Interviewer: What is the target, and where does the binder sit?

Designer: The target is Psb28, a protein associated with photosystem II. The binder, a nanobody, is modelled against a site made of a strand, a neighbouring helix and the C-terminal tail. Every gain, loss or lack of change described here is a computational estimate, as is every structure, and none is measured.

Interviewer: The target sequence is: MAVIQFIQGVNEDVIPDVRLTRSRDGSTGTATFRFANPKVLEAQTTNKGTITGMYLVDEEGELVTRDVNARFVNGKPQGIEAVYIMQSKEDWDRFMRFMERYSEDNGLTFTKANST

The starting nanobody, numbered sequentially rather than by an antibody scheme, is: EVQLVESGGGVVQPGGSLRLSCAASGFDFSFRPMFWYRQAAGIERELIASITPRDRANYVDSVKGRFTISRDNSENTMYLQMNSLRAEDTGLYYCASPKEITFTRKGVEMDYWGQGTLVTVSS

Predicted complex (target, then binder):
């Protein structure tokens, strides 16, 4: 079971859109997670702890990023953007194993192509 | 400059086999999903198969069990093994890939296309 958490031990049930990019020289990869109206921002959930990062948790352990920022629309919290950086082929492979597990559990598709 | 070059098309009898190749250059092939499309005369191009950087393959129902997509990241080349070919498989076969690499429910458009390789299945 693969899950995403913003507070350790509290699963985030809202499914993000994830975009992958690479640096100009190809030495790093970046995954940008965008959550629309994530559960962690609801008043009830925010009373259960403080957002300390984004935790990607699966059977191999956890991957962590502290680059987590709230997104506001008209002064109201509407989302979270989190950035995860990969600096090696090993980082990339480990991240991709998490994302494959998470995607299978949550109905995401790696780069869904339009059929026509 | 990104280039995708298909090869391996030809004329075969029904029930026959062909292996298509897509040679890629000018981008980070090893980190990208790759796609096969085909186009019969008078019809829009249709997606037939996809493969992830980690060799996870997906197929449309009409080719499942007959076609096998694969990739060799060391050679920057994708393949399509086509077995049990039928007349309806006749068409121009393209490899493609998008600029965007995502995990979403939204579809993306392909940005990079080859010129295509022609497959003709006739008796």
């Amino acid at each position: 079971m693969a899950v995403i958490q913003f507070i350790q031990g509290v699963n985030e049930d809202v499914i993000p859109d994830v975009r992958l990019t690479r640096s100009r020289d190809g030495s790093t990869g970046t995954a940008t997670f965008r959550f629309a109206n994530p559960k962690v921002l609801e008043a009830q959930t925010t009373n259960k702890g403080t957002i300390t990062g984004m935790y990607l948790v699966d059977e191999e352990g956890e991957l962590v990023t502290r680059d987590v920022n709230a997104r506001f629309v008209n002064g109201k919290p509407q989302g979270i953007e989190a950035v995860y950086i990969m600096q090696s082929k090993e980082d990339w492979d480990r991240f991709m194993r998490f994302m494959e597990r998470y995607s299978e559990d949550n109905g995401l598709t790696f780069t869904k192509a339009n059929s026509t | 400059e990104v280039q995708l070059v298909e090869s391996g098309g030809g004329v075969v009898q029904p029930g026959g086999s062909l292996r298509l190749s897509c040679a890629a250059s000018g981008f980070d092939f090893s980190f990208r999903p790759m796609f096969w499309y085909r186009q019969a005369a008078g019809i829009e191009r249709e997606l037939i198969a996809s493969i992830t950087p980690r060799d996870r393959a997906n197929y449309v129902d009409s080719v499942k069990g007959r076609f096998t997509i694969s990739r060799d990241n060391s050679e920057n080349t994708m393949y399509l093994q086509m077995n049990s070919l039928r007349a309806e498989d006749t068409g121009l076969y393209y490899c493609a890939s998008p600029k965007e690499i995502t995990f979403t429910r939204k579809g993306v458009e392909m940005d990079y296309w080859g010129q295509g390789t022609l497959v003709t299945v006739s008796s």

Each round is compared with the reference, the best design so far. What does Pro33Glu in CDR1 do?

Designer: Predicted binding is greatly reduced. The proline rests against target Phe110 and Thr111, and with glutamate the complex cannot be placed reliably. A charge probably suits that aromatic surface poorly.

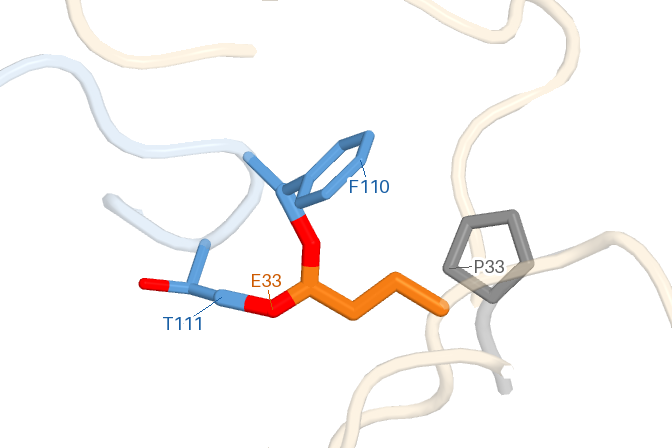
Pro33Glu beside target Phe110 and Thr111, with the old side chain gray, the new one orange and target residues blue. In every panel, a dashed line is a polar contact in that particular model; only those that persist from model to model count as bonds in the text.

Interviewer: And Gly107Gln in CDR3?

Designer: Predicted binding is essentially unchanged, so the start remains the reference. Glycine only grazes target Lys112 and Asn114, whereas glutamine lies against both. Binder Lys106 also gains a salt bridge to target Asp17, but the added contacts bring no clear benefit.

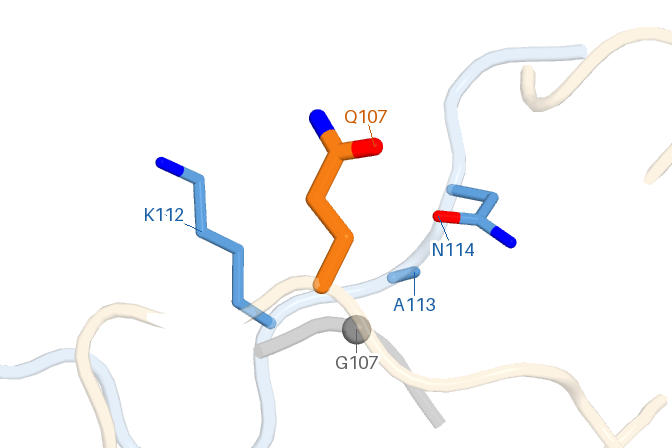
Gly107Gln with target Lys112, Ala113 and Asn114.

Interviewer: What about Arg105Ala, in the same loop?

Designer: Computed binding goes down. Arginine lightly brushes target Ile15, Gly107, Leu108 and Lys112, while alanine makes a backbone hydrogen bond to that lysine. These contacts do not readily explain the loss.

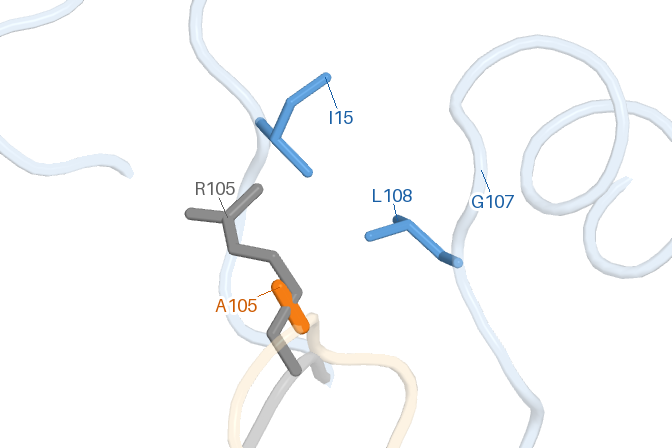
Arg105Ala with target Ile15, Gly107 and Leu108.

Interviewer: How does Pro98Ala/Gly107Tyr fare, both in CDR3?

Designer: It is predicted to improve binding and becomes the reference. Alanine keeps little of proline's contact with target Thr111, but tyrosine lies along target Lys112, Ala113 and Asn114, and binder Phe35 now reaches Thr111. A broad ring may cover the tail well, and removing proline may let the loop adjust, though neither replacement is tested alone.

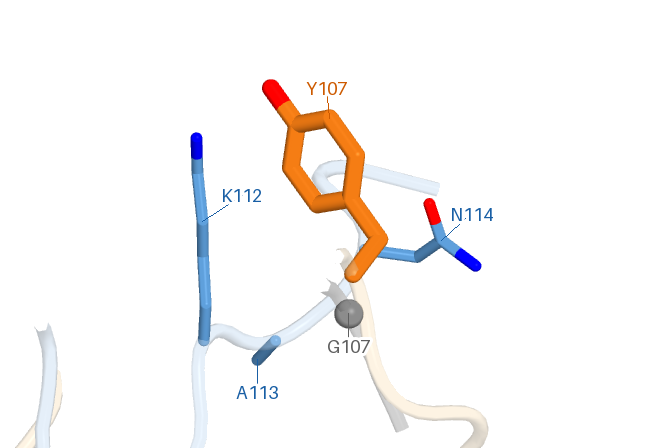
Gly107Tyr with target Lys112, Ala113 and Asn114.

Interviewer: What happens with Pro33Gly/Phe103Met?

Designer: Computed binding falls sharply, and no dependable arrangement emerges. In the reference, CDR3's Phe103 pairs its backbone with target Val18 and sets its ring among target Leu20, Met96, Met99 and Phe110. Binder Pro33 also meets Phe110, so making both positions more flexible may loosen the same hydrophobic patch.

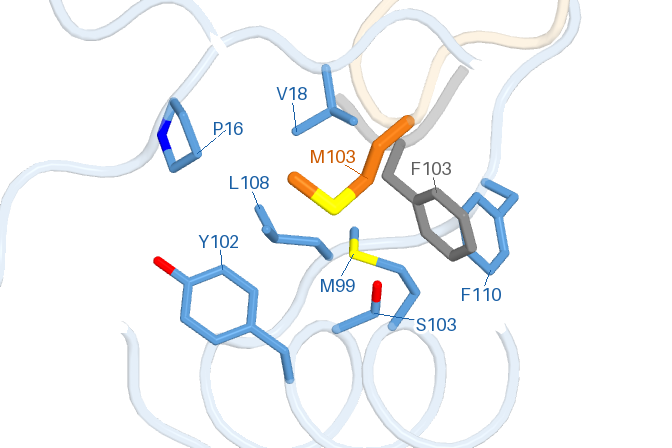
Phe103Met with target Val18, Met99, Leu108 and Phe110.

Interviewer: And Thr52Trp/Phe103Met?

Designer: The predicted effect is about neutral, and the reference stays. Methionine keeps the backbone bond but loses target Leu20 and Met96. In CDR2, threonine meets only target Phe110, while tryptophan also reaches Met96, Met99, Glu100 and Ser103 on the target helix. That may offset the missing phenyl ring and the hydrogen bonds lost at the target's tail.

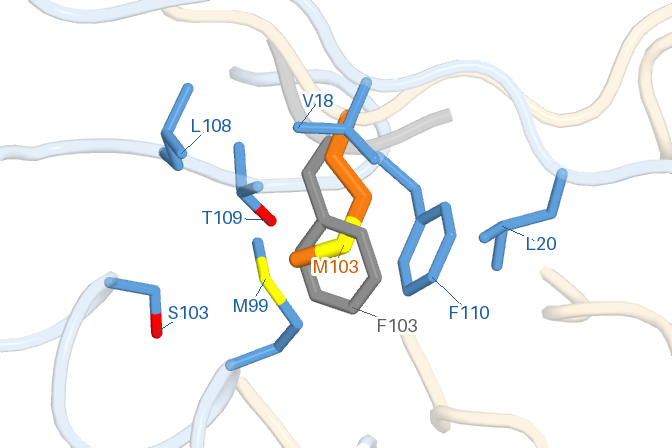
Phe103Met with target Val18, Leu20, Met99 and Phe110.

Interviewer: What does Pro53Tyr/Phe103Trp give?

Designer: It is predicted to impair binding severely. CDR2's Pro53 and CDR3's Phe103 both touch target Phe110, so enlarging them together may crowd it. There is no trustworthy model of the new complex to confirm that.

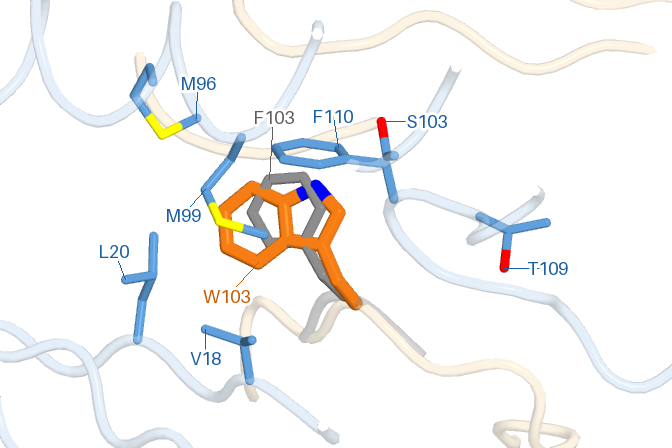
Phe103Trp with target Leu20, Met96, Met99 and Phe110.

Interviewer: How about Phe35Tyr/Thr102Val?

Designer: The predicted effect is strongly negative. In CDR1, the ring at 35 trades target Ala113 for Phe110. In CDR3, valine stays against target Arg19 but lacks threonine's backbone pairing with target Thr111. Framework Tyr37 and Leu47 also lose hydrogen bonds to target Asn114 and Ser115. The added hydroxyl may displace the tail, but this pair cannot establish the cause.

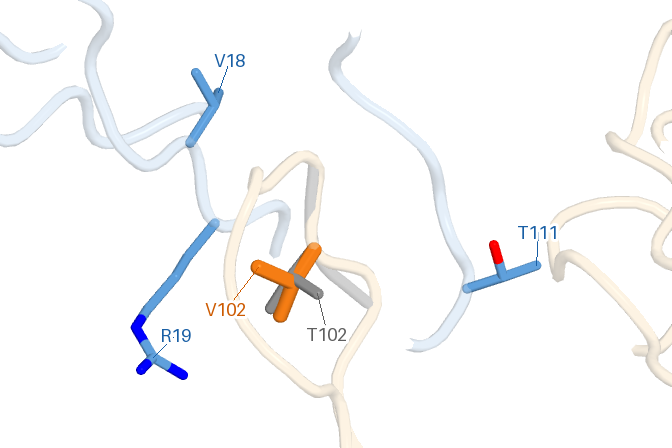
Thr102Val with target Val18, Arg19 and Thr111.

Interviewer: What does Phe103Lys do alone?

Designer: It is expected to reduce affinity greatly, and the binder has no reliable placement. Lysine brings a charge to where the ring sits among the target's leucine, methionine and phenylalanine side chains. Burying it there is probably costly.

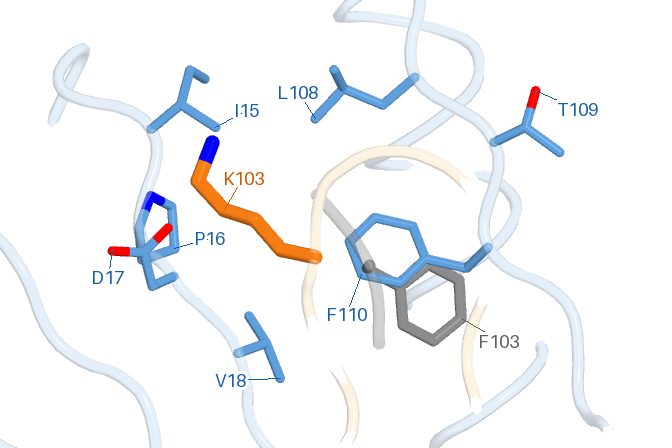
Phe103Lys with target Asp17, Val18, Leu108 and Phe110.

Interviewer: And Phe103His/Met110Leu, both in CDR3?

Designer: Computed binding drops steeply, with the new contacts too uncertain to describe. Histidine keeps a ring but is more polar than phenylalanine, and branched leucine may not fit target Ala113 as methionine does. Either could contribute.

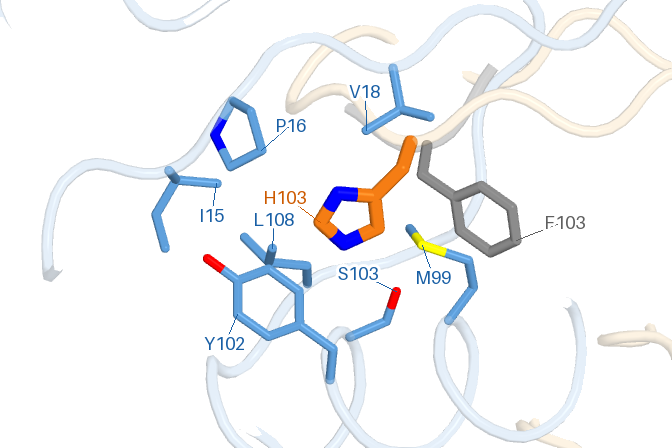
Phe103His with target Val18, Met99, Tyr102 and Leu108.

Interviewer: What comes of Phe31Trp/Thr102Val?

Designer: Predicted binding is improved, and both replacements enter the reference. In CDR1, tryptophan keeps phenylalanine's contacts with target Arg22 and Trp92 and adds Gly29, plausibly filling that surface better. Valine stays against target Arg19 and this time retains the backbone pairing with target Thr111. Valine therefore need not break that pairing, although its own contribution is unresolved.

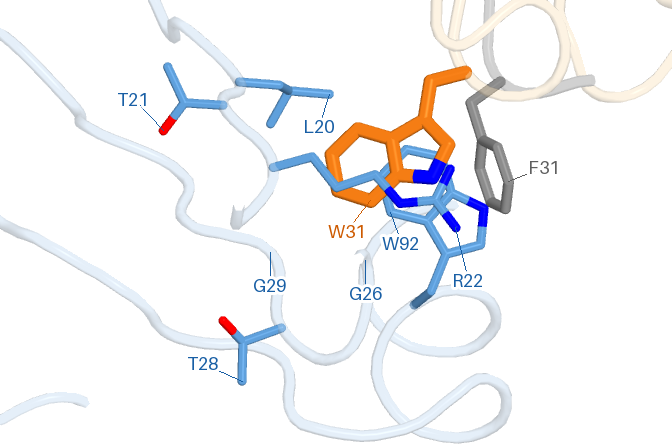
Phe31Trp with target Arg22, Gly29 and Trp92.

Interviewer: What about Ser30Asp, next door?

Designer: Computed binding goes up, making this the reference. Serine has no lasting contact with the target, while aspartate forms a salt bridge with target Arg22. As the only replacement, it earns the credit, most likely through that charge pairing.

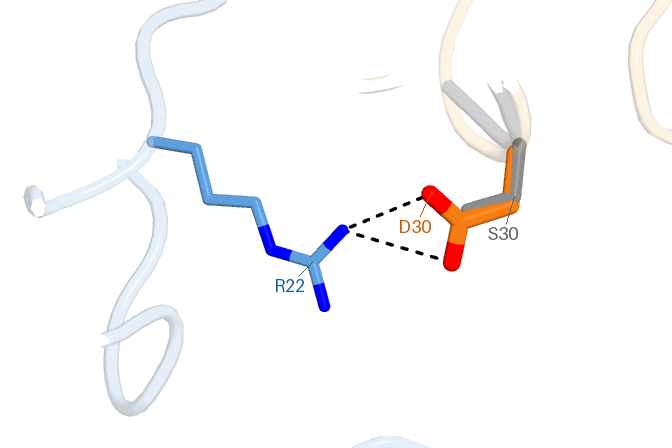
Ser30Asp with target Arg22.

Interviewer: How does Asp30Ser/Trp31Tyr compare?

Designer: Predicted binding is much reduced. The salt bridge from position 30 disappears. In the reference, Trp31 spans target Leu20, Thr21, Arg22, Gly29 and Trp92, and tyrosine keeps only Arg22 and Trp92. Some tail contacts go too, and new hydrogen bonds from CDR2 to target Glu100 apparently cannot compensate.

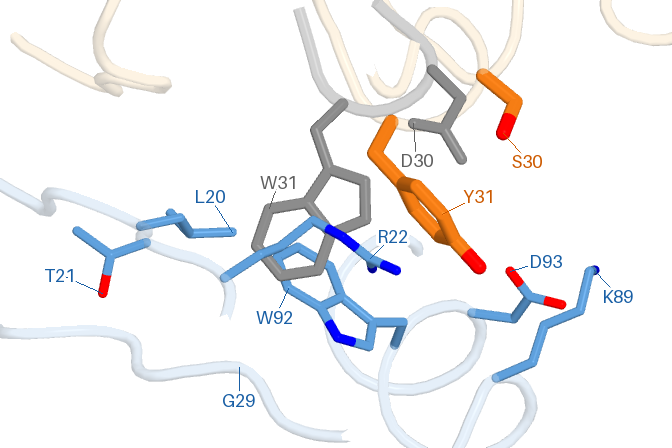
Asp30Ser/Trp31Tyr with target Leu20, Thr21, Arg22, Gly29 and Trp92.

Interviewer: And Trp31Tyr/Val102Lys?

Designer: This pair is expected to reduce affinity substantially. Tyrosine hydrogen-bonds to target Arg22 but covers less than tryptophan, and binder Asp30 loses its salt bridge. Lysine preserves valine's contacts with target Arg19 and Thr111. The visible losses point toward position 31, though a positive charge beside Arg19 could also hurt.

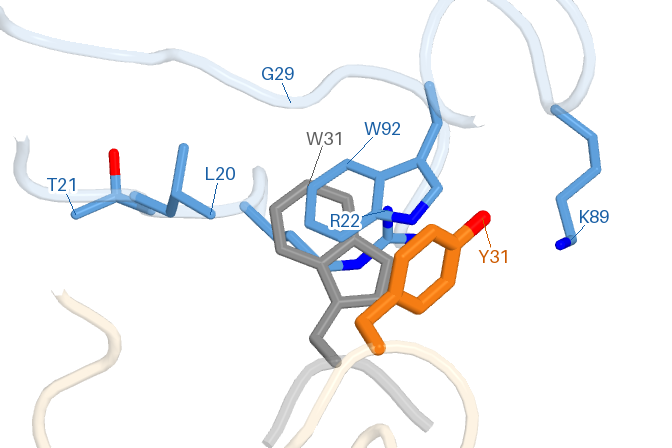
Trp31Tyr with target Leu20, Arg22, Gly29 and Trp92.

Interviewer: What does Trp31Thr do by itself?

Designer: Computed binding goes down a long way. Threonine touches only target Arg22, giving up the neighbouring strand residues and Trp92, and binder Arg54 loses target Met96. A small side chain seems unable to bridge strand and helix as tryptophan does.

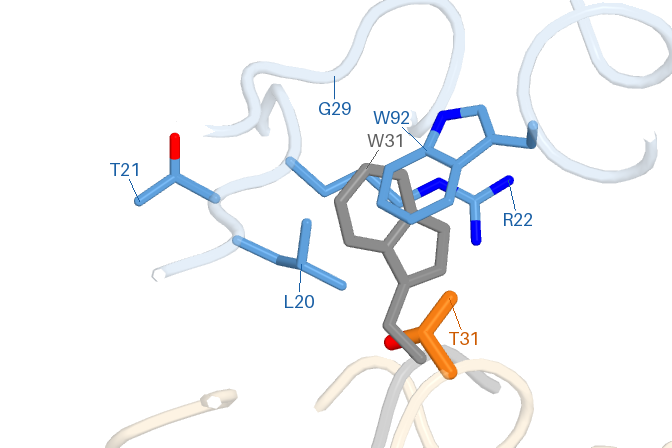
Trp31Thr with target Leu20, Thr21, Arg22, Gly29 and Trp92.

Interviewer: What is the result of Phe103Trp/Arg105Leu?

Designer: The predicted effect is large and negative. Tryptophan retains phenylalanine's contacts and adds target Leu20, Phe95 and Leu108. Leucine meets target Ile15 and Leu108 but lacks arginine's backbone hydrogen bond to target Lys112. The larger ring may strain the fit, or the arginine may matter, as its alanine variant suggests. More contact does not guarantee better predicted binding.

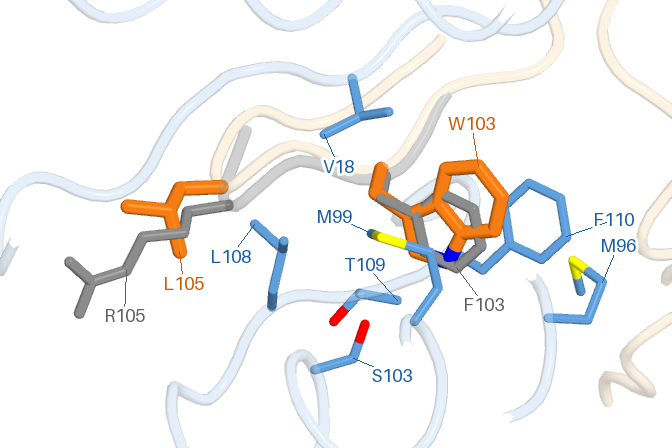
Phe103Trp/Arg105Leu with target Val18, Met96, Met99, Leu108 and Phe110.

Interviewer: How about Phe35Gln/Met110Ile?

Designer: It is predicted to impair binding greatly. Glutamine gives up the ring's contacts with target Thr111 and Ala113, and isoleucine scarcely reaches Ala113, where methionine rests. Framework Leu47 also loses its hold on target Ser115. Together the replacements seem to remove a nonpolar support for the tail.

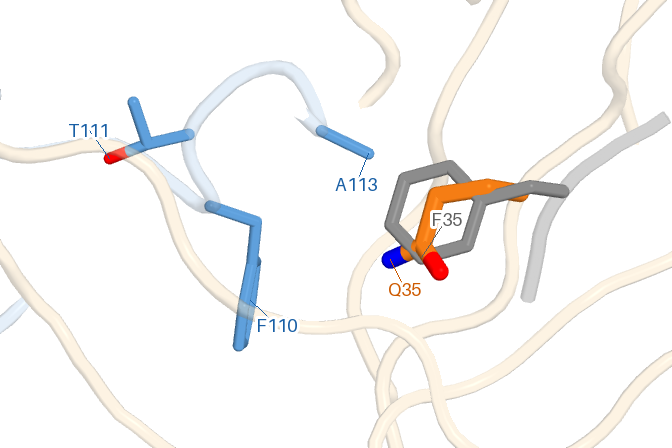
Phe35Gln with target Phe110, Thr111 and Ala113.

Interviewer: And Arg54Gly/Phe103Ala?

Designer: Predicted binding is sharply reduced. In CDR2, arginine lies against target Trp92 and Met96 and forms a salt bridge with target Glu100, all of which glycine gives up. Alanine keeps the backbone bond to target Val18 but packs only against Phe110. Both replacements strip contact from the helix, so their shares cannot be separated.

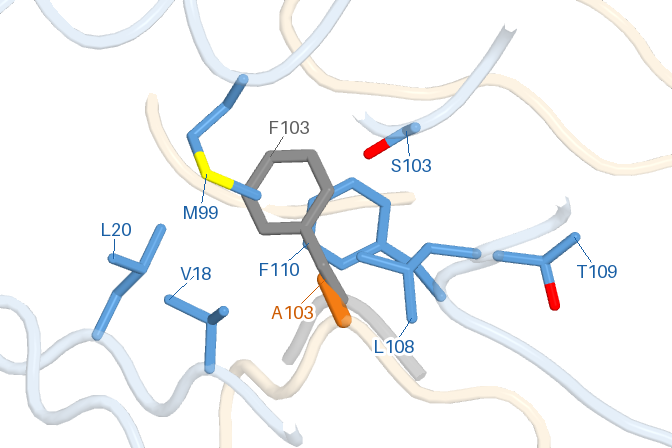
Phe103Ala with target Val18, Leu20, Met99 and Phe110.

Interviewer: What happens with Asp30Tyr/Phe103Ile?

Designer: Computed binding falls far below the reference. Tyrosine exchanges the salt bridge to target Arg22 for hydrogen bonds to target Lys89 and Asp93. Isoleucine loses packing against target Val18 and Met96, and binder Trp31 and Thr104 lose contacts too. The new bonds apparently do not repay these losses.

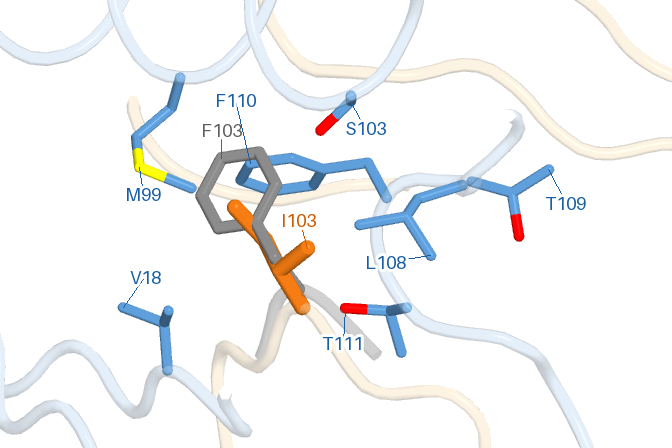
Phe103Ile with target Val18, Met99, Thr109 and Phe110.

Interviewer: Which design is best overall?

Designer: The one carrying Ser30Asp/Phe31Trp/Pro98Ala/Thr102Val/Gly107Tyr. Its predicted binding is far better than the start's, and its interface is modelled with confidence.

Its sequence is: EVQLVESGGGVVQPGGSLRLSCAASGFDFDWRPMFWYRQAAGIERELIASITPRDRANYVDSVKGRFTISRDNSENTMYLQMNSLRAEDTGLYYCASAKEIVFTRKYVEMDYWGQGTLVTVSS

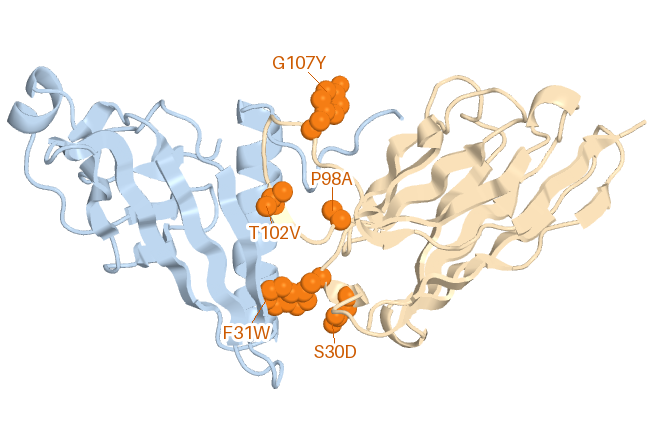
The whole final complex, with the target pale blue, the binder pale orange and side chains that differ from the start as orange spheres.

Interviewer: What does this target want from a binder?

Designer: The predictions favor a CDR3 whose backbone pairs with both the target strand, at Val18 and Leu20, and the target tail, at Thr109, Thr111 and Lys112. Within that loop, they favor phenylalanine at 103 for the hydrophobic patch around target Met96, Met99 and Phe110. Methionine there breaks even only alongside Thr52Trp.

In CDR1, they favor aspartate at 30 facing target Arg22, and tryptophan at 31 spanning strand and helix. The best design also keeps binder Arg54 against target Glu100, and supports the tail with binder Pro33, Phe35, Arg105, Tyr107 and Met110, plus framework Tyr37 and Leu47. The case for its Ala98, Val102 and Tyr107 rests on paired replacements.

The clearest things to avoid in the binder, by these predictions, are glutamate at 33, lysine at 103, a small side chain at 31 and loss of arginine at 105. The paired rounds also caution against more polar residues at 35 and against enlarging 53 and 103 together.